# Mutations at the interface of a nanobody and a thioredoxin family protein

The starting design was a nanobody (VHH) modelled against a thioredoxin family protein from Paracoccaceae, where it sat across several loops and a short stretch of helix.

Target sequence: MTWHSYAEGLERAQVEGKPIYMLVHATWCPTCRAFRSVFFERRVEALSQKLIFVLVDRDQEPEISQAYAPDGDYVPRSMILSPEGVLQGALNSERSDYRYFLPVENPGPLIGLLQRALEIRI

Starting nanobody sequence: QLQLVESGGGLVQAGGSLRLSCTASGSSYLMGWFRQGPGKEREFVAVISRSGDEIYYVDSVKGRFTISRDNAKNTLYLQMNSLKSEDTAVYYCAASLHREIGLFYWGKGTRVTVSS

Backbone model:
């Protein structure tokens, strides 16, 4: 699958009229490293064709990370944006805290998030 | 709030060694070191899990720096060997209160200057 920078992803999302899946991560984060495996799942790869996938490194791009930190600047964060870059806050993990944290043990929660983003046609 | 106090910074000649310490006011899961060189962004240096089973280093320090921790004392260490002028920076201690969620509390930093 293809990961875009924030600026490239926004431009492409607007042109293609697609929602954005944005992952905010850090290279030092063990949970972020463990989360990488879910992106190799065949169903995630298939869904990725319908969205623009954006990768943001919290340490290299701190201003972007902070702009999308409604409940803290933690990692990892999995967020759905409109094609215009507006955070779709209702599309989250349904946790009471750290709402954009997804469990890393299987691809199911990520698949569910991506499917909801596509069904709502944001 | 978790409070972190670094110590052990100073002036050292290239090729020398220095050991940094950081004492936390309480227990933590993930602890690490970051640094910020003159005119540069803060960069990751090393991180260690509470158990010590997960240790990561930035490539530029691998083989020269060793991170360790003493959980009984809530203390984090960074042994820095074969120091280079590029290692000159303010070194910041960081710690996370959550096992899975990467959110750090930060110390005020300790300055390391490596003279050539």
């Amino acid at each position: 699958m293809t990961w875009h920078s924030y600026a490239e992803g926004l431009e492409r999302a607007q042109v293609e009229g697609k929602p954005i899946y944005m992952l905010v991560h850090a290279t030092w984060c063990p949970t972020c490293r463990a989360f990488r495996s879910v992106f190799f799942e065949r169903r995630v790869e298939a869904l990725s064709q319908k969205l623009i996938f954006v990768l943001v490194d919290r340490d290299q791009e701190p201003e972007i990370s902070q702009a999308y930190a409604p409940d803290g600047d933690y990692v990892p964060r999995s967020m759905i944006l409109s094609p215009e870059g507006v955070l779709q806050g209702a599309l989250n993990s349904e946790r009471s805290d750290y709402r954009y944290f997804l469990p890393v043990e299987n691809p199911g929660p990520l698949i569910g998030l991506l499917q909801r983003a596509l069904e709502i046609r944001i | 709030q978790l409070q972190l106090v670094e110590s052990g910074g100073g002036l050292v000649q290239a090729g020398g060694s220095l050991r940094l310490s950081c004492t936390a006011s309480g227990s933590s899961y993930l602890m690490g070191w970051f640094r910020q060189g003159p005119g540069k962004e803060r960069e990751f240096v090393a991180v260690i899990s509470r158990s010590g089973d997960e240790i990561y280093y930035v490539d530029s320090v691998k083989g020269r720096f060793t991170i360790s921790r003493d959980n009984a004392k809530n203390t984090l260490y960074l042994q820095m060997n074969s120091l280079k002028s590029e290692d000159t920076a303010v070194y910041y201690c960081a710690a996370s209160l959550h096992r899975e969620i990467g959110l750090f509390y930060w110390g005020k930093g300790t300055r390391v200057t490596v003279s050539s």

Residues are numbered sequentially along each chain, without an antibody numbering scheme. All structures and effects were computed rather than measured, each outcome coming from a comparison of predicted interfaces.

The binder's Leu30, Phe34, Phe44 and Phe104 gathered around target Trp28. Leu30 also met target Pro30, and binder Tyr56 lay against the target's helical Pro30 and Arg33.

The binder's CDR3 loop covered the neighbouring surface. Its His98 was hydrogen bonded to target Tyr98, while Glu100 made a backbone hydrogen bond to target Thr31. Binder Ile101 rested among the target's Tyr74, Tyr98 and Phe101, with Leu103 also against Tyr74. Binder Gly102 and target Val75 shared a hydrogen bond between their backbones.

## L30F

The predicted outcome of L30F was a large loss of binding to the target. Binder Leu30 had fitted against target Trp28 and Pro30, but with phenylalanine there the nanobody could not be placed reliably. The rigid ring was perhaps too bulky for the space beside these two cyclic side chains.

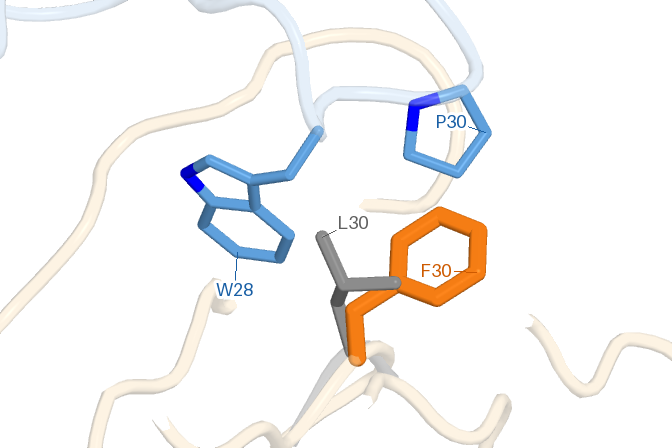
L30F is shown with the old side chain in gray, the new one in orange, and target Trp28 and Pro30 in blue. Each close-up shows one of several predicted models, with close polar atoms joined by dashes; the discussion ignores those that don't recur across predictions.

## L30I

Taken alone, the L30I mutant was expected to bind less tightly than the starting design. Binder Ile30 still reached target Pro30 but lost Trp28. Isoleucine matches leucine in size and branches closer to the backbone, which suggested that reaching the indole ring depended on shape as well as hydrophobicity.

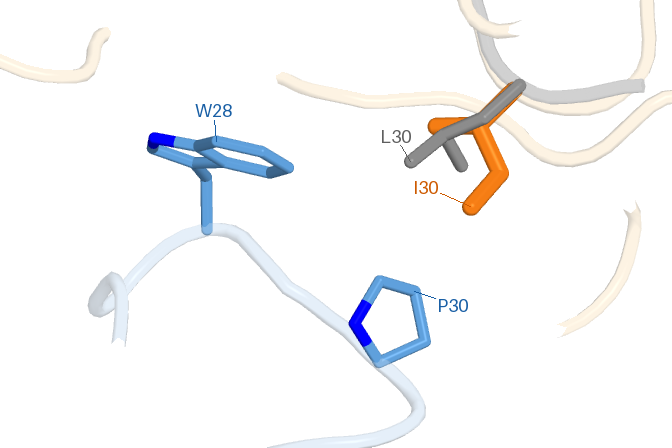
L30I is shown beside target Trp28 and Pro30.

## F104I

F104I was predicted to leave the nanobody much less able to bind. Binder Phe104 had belonged to the cluster around target Trp28, and the mutant gave no dependable binding arrangement. A side chain branched at its β-carbon may have fitted this part of the cluster poorly.

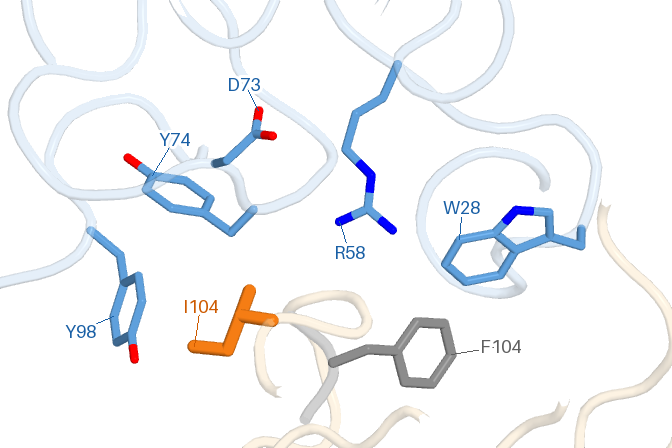
F104I is shown with target Trp28, Arg58, Asp73, Tyr74 and Tyr98.

## V47E

Once V47E was made, the modelled interaction was severely undermined. Binder Val47 had only grazed target Trp28, yet replacing it left the position of the whole nanobody uncertain. One plausible cause was the cost of stripping water from a carboxylate at the edge of a hydrophobic cluster.

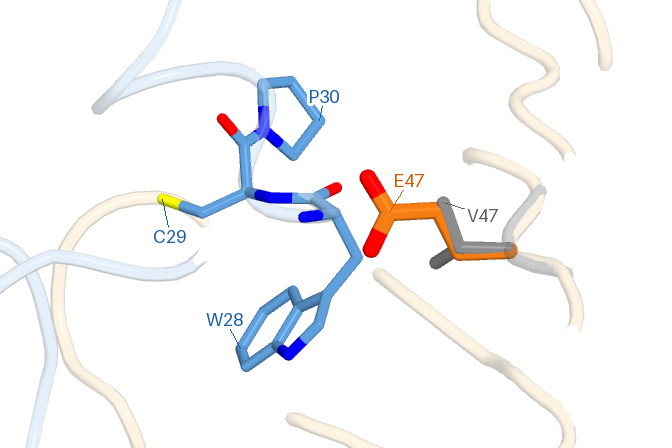
V47E is laid onto the earlier design's pose, near target Trp28, Cys29 and Pro30.

## H98I

With the starting design as the baseline, H98I sharply lowered predicted affinity. Binder His98 had both leaned against target Tyr98 and hydrogen bonded to it. Isoleucine offers neither a flat ring nor a polar side-chain atom, which may explain why no trustworthy complex emerged.

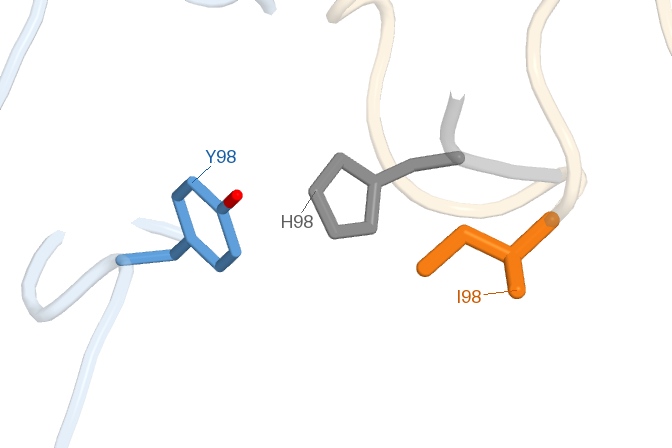
H98I is shown beside target Tyr98.

## V47Y

For predicted binding, V47Y was a large regression from the starting design. The light contact between binder Val47 and target Trp28 gave way to an ill-defined complex. Since both glutamate and tyrosine failed here, limited room was a simpler shared explanation than charge alone.

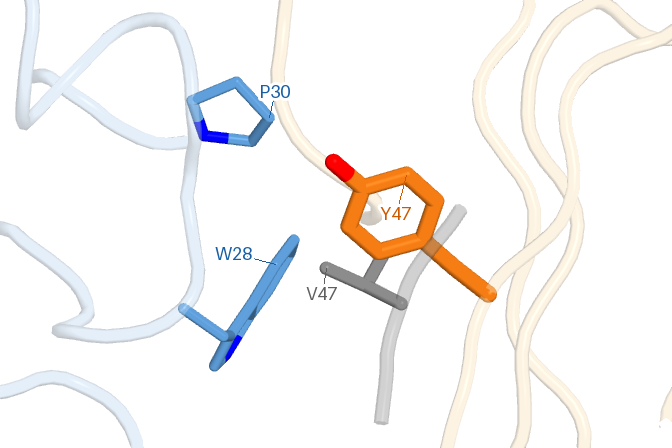
V47Y is shown with target Trp28 and Pro30.

## I101Y

The computed outcome of I101Y was a large loss of binding. Binder Ile101 had nestled among target Tyr74, Tyr98 and Phe101, whereas the mutant had no reliable placement. Aromatic surroundings can welcome another ring, but here the longer, hydroxyl-tipped side chain may have been hard to accommodate.

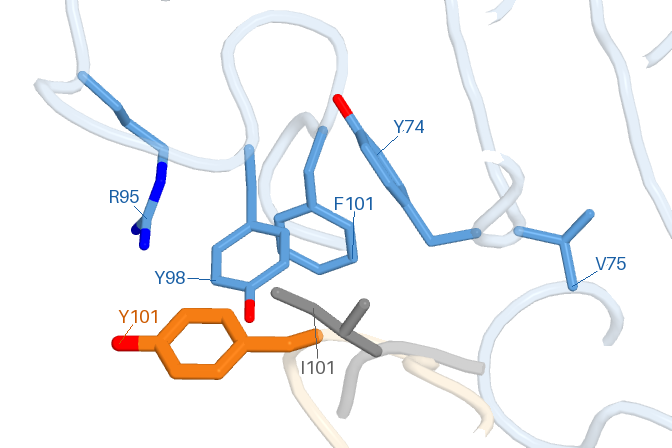
I101Y is shown among target Tyr74, Val75, Arg95, Tyr98 and Phe101.

## Y56D

On its own, Y56D was expected to make binding far weaker than in the starting design. Binder Tyr56 had covered target Pro30 and Arg33, and without it the complex became uncertain. Aspartate can pair with arginine in principle, but its short side chain probably could not replace the broad face that tyrosine presented to the helix.

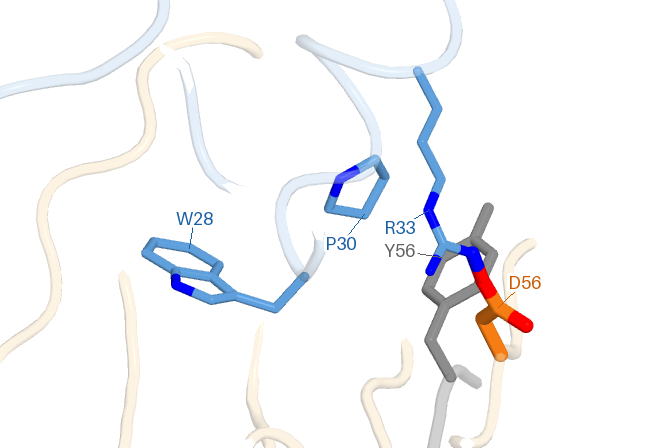
Y56D is shown with target Trp28, Pro30 and Arg33.

## F104L

F104L was predicted to leave the nanobody better able to bind. Binder Leu104 lay against target Trp28 just as phenylalanine had, so this contact did not require an aromatic ring. The unchanged partner did not explain the gain, although the smaller leucine may have settled more easily into the cluster. This mutant became the best design so far.

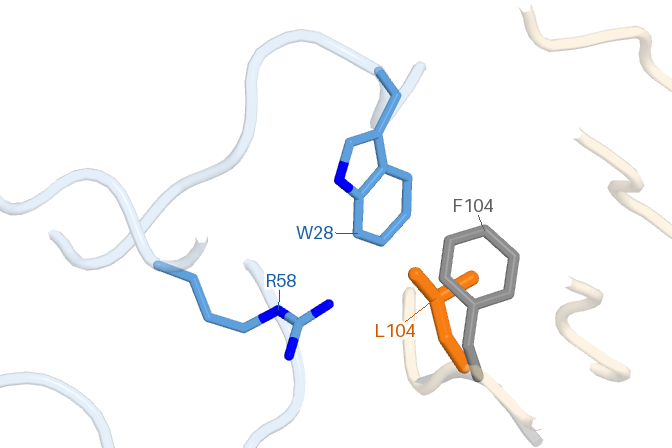
F104L is shown with target Trp28 and Arg58.

## S28T

Once S28T was added to F104L, the modelled interaction was strengthened. Neither serine nor threonine at binder position 28 made lasting contact with the target. Elsewhere, binder His98 regained packing against target Tyr98, a contact also seen in the starting design. The benefit was presumably indirect, perhaps through threonine restricting the local backbone. S28T+F104L was carried forward.

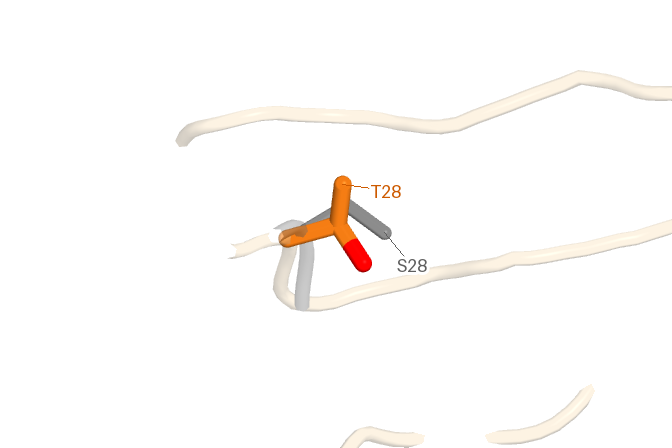
S28T is shown with no target residue close enough to be drawn.

## L104I

With S28T+F104L as the baseline, L104I greatly lowered predicted affinity. Binder Leu104 had contacted target Trp28, but the isoleucine mutant could not be positioned with confidence. Isoleucine had now failed in place of both phenylalanine and leucine, which pointed to its β-branching more than its size.

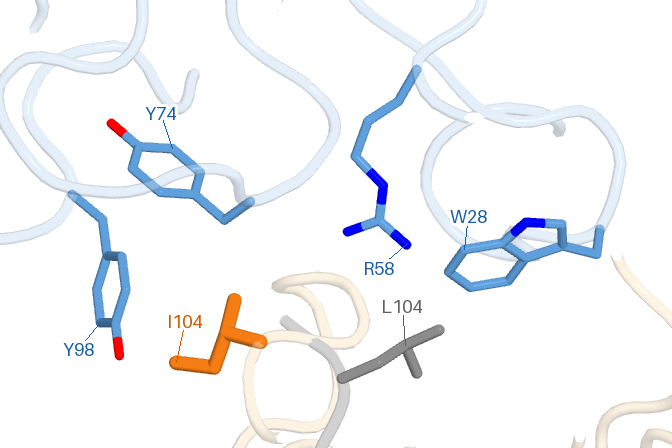
L104I is shown with target Trp28, Arg58, Tyr74 and Tyr98.

## L30Q

In computed binding, L30Q marked a steep regression from the best design so far. Binder Gln30 only brushed target Trp28 and Pro30, where leucine had fitted closely, and binder Tyr56 also lost its contact with Pro30. A polar amide appeared to suit this nonpolar patch poorly and to loosen the packing next to it.

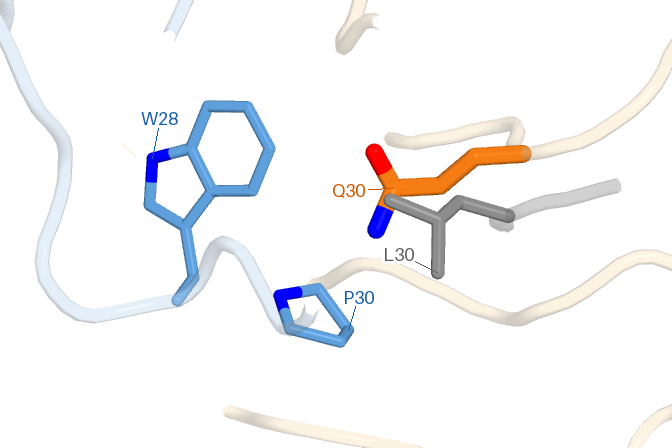
L30Q is shown beside target Trp28 and Pro30.

## H98F

The predicted outcome of H98F was a large loss of binding. Binder Phe98 lacked histidine's hydrogen bond to target Tyr98 and scarcely reached that residue. Binder Glu100 no longer lay near the like-charged target Glu105, but any relief was insufficient. Together with H98I, this suggested that histidine's compact, polar ring supplied something that hydrophobic bulk could not.

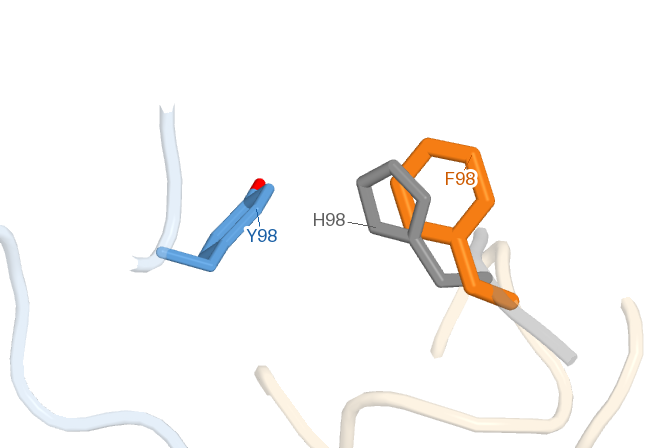
H98F is shown beside target Tyr98.

## G102I

As a single further mutation, G102I was expected to give much tighter binding than the best design so far. Binder Gly102 had offered only its main-chain hydrogen bond to target Val75. Ile102 kept that bond and added packing against target Trp28, Cys29 and Val75. It probably filled a nonpolar space that glycine had left empty, without disturbing the pairing of the backbones. S28T+G102I+F104L was carried forward.

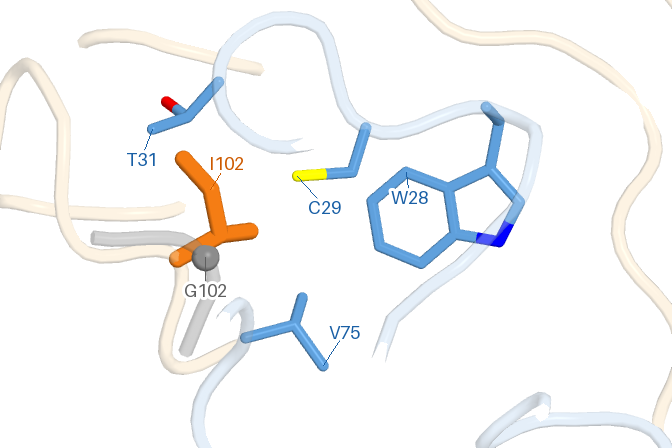
G102I is shown with target Trp28, Cys29, Thr31 and Val75.

## I101F

I101F was predicted to leave this triple mutant less able to bind. The new ring retained isoleucine's partners, target Tyr74, Tyr98 and Phe101, and binder Arg99 gained a backbone hydrogen bond to target Thr31. However, binder Ile102 lost its packing against target Val75. The larger residue may have shifted the loop at its neighbour's expense.

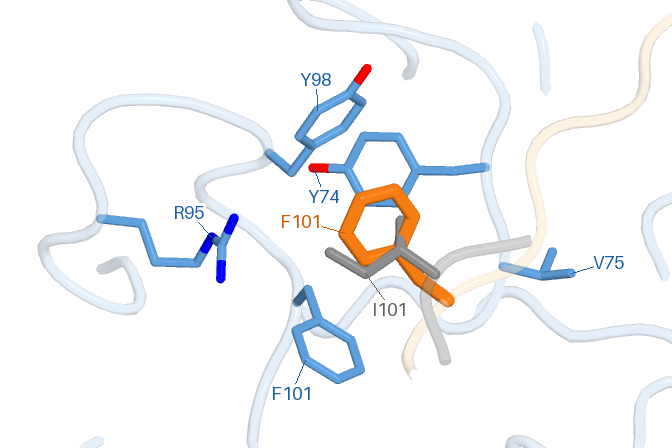
I101F is shown among target Tyr74, Val75, Arg95, Tyr98 and Phe101.

## I101T

Once I101T was made, the computed interaction was badly undermined relative to the best design so far. Binder Thr101 met the same aromatic target residues as isoleucine, and binder Arg99 again gained a backbone hydrogen bond to target Thr31. These contacts did not account for the loss. The smaller, more polar threonine may have buried less nonpolar surface among the rings.

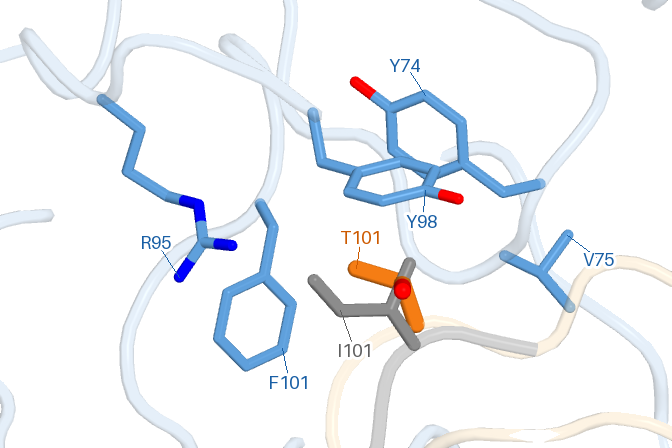
I101T is shown among target Tyr74, Val75, Arg95, Tyr98 and Phe101.

## I101L

Against the best design so far, I101L lowered predicted affinity by a wide margin. Binder Leu101 kept contact with target Tyr74, Tyr98 and Phe101, and binder Leu103 additionally reached Tyr98, so the contacts again offered no clear cause. Isoleucine's particular shape seemed to matter, reversing the preference for leucine at binder positions 30 and 104.

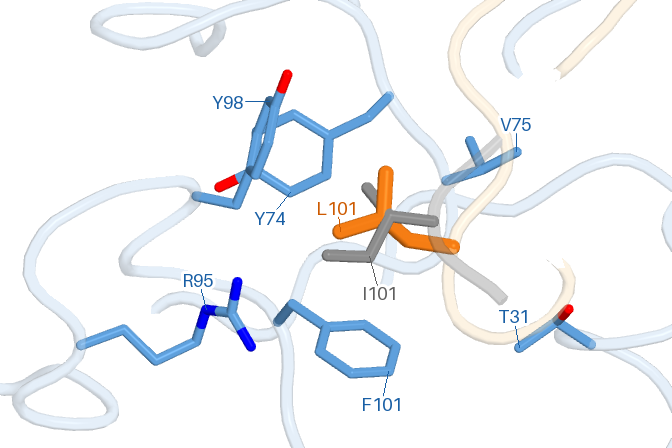
I101L is shown with target Thr31, Tyr74, Val75, Arg95, Tyr98 and Phe101.

## I102F

For predicted binding, I102F brought no real change from the best design so far. Binder Phe102 preserved the main-chain bond to target Val75 and the contacts with target Trp28 and Cys29. It gave up packing against Val75 and reached target Pro30 and Thr31 instead, an exchange that apparently balanced out. Ile102 was retained.

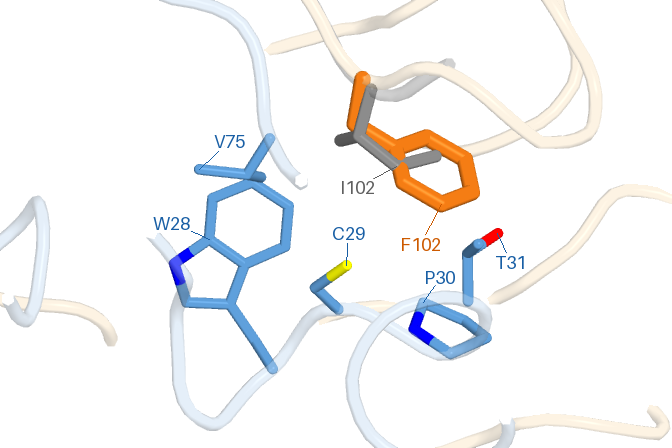
I102F is shown with target Trp28, Cys29, Pro30, Thr31 and Val75.

## I101Y in the S28T+G102I+F104L background

The predicted outcome of I101Y in this background was a loss of binding. This time binder Tyr101 could be placed, against isoleucine's former partners, target Tyr74, Tyr98 and Phe101. As with I101F, binder Arg99 gained a backbone hydrogen bond to target Thr31 while binder Ile102 lost its packing against target Val75. The repetition supported the inference that a ring here disturbed the neighbouring fit.

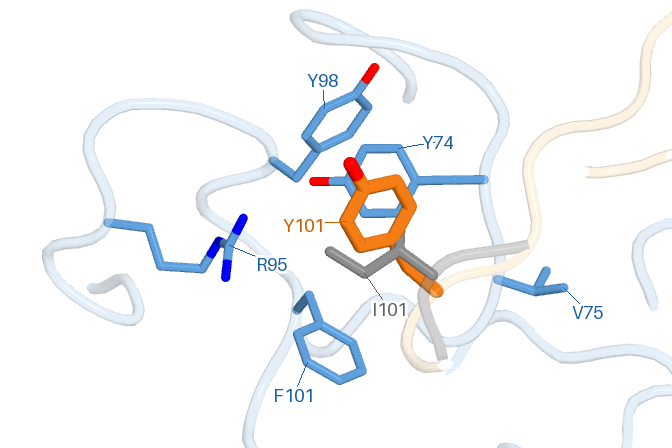
I101Y is shown among target Tyr74, Val75, Arg95, Tyr98 and Phe101.

## S28T+G102I+F104L

The best design overall was S28T+G102I+F104L, which had a confidently modelled interface and was predicted to bind far better than the starting design.

Final nanobody sequence: QLQLVESGGGLVQAGGSLRLSCTASGSTYLMGWFRQGPGKEREFVAVISRSGDEIYYVDSVKGRFTISRDNAKNTLYLQMNSLKSEDTAVYYCAASLHREIILLYWGKGTRVTVSS

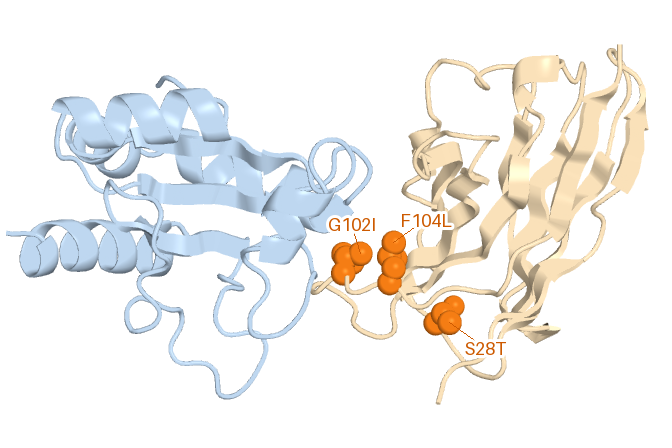
The whole final complex is shown with the target in pale blue, the binder in pale orange, and the side chains of S28T+G102I+F104L as orange spheres.

The predictions favored a binder that surrounded target Trp28 with nonpolar surface, supplied here by Leu30, Phe34, Phe44, Val47, Tyr56, Ile102 and Leu104. On the target helix, Pro30 was met by binder Leu30 and Glu54, and Arg33 by binder Tyr56. Binder Ile101 occupied the target's aromatic patch of Tyr74, Tyr98 and Phe101, flanked by binder Glu100 and Leu103, while backbone hydrogen bonds tied the loop to target Thr31 and Val75.

Among the binder residues compared, the predictions preferred leucine at 30 and 104, a small valine at 47, tyrosine at 56 and isoleucine at 101. Position 102 did best with a substantial hydrophobic side chain, isoleucine or phenylalanine, that preserved the backbone bond. Threonine at 28 appeared to help indirectly. Histidine at 98 outperformed its nonpolar replacements, although it was not among the final design's main contacts.

The predictions disfavored isoleucine at binder positions 30 and 104, aromatic rings at 30, 47 and 101, polar substitutes at 30 and 101, and acidic residues at 47 and 56. Hydrophobicity alone was not enough for this target, since even exchanging leucine and isoleucine was computed to weaken binding at each position where it was tried.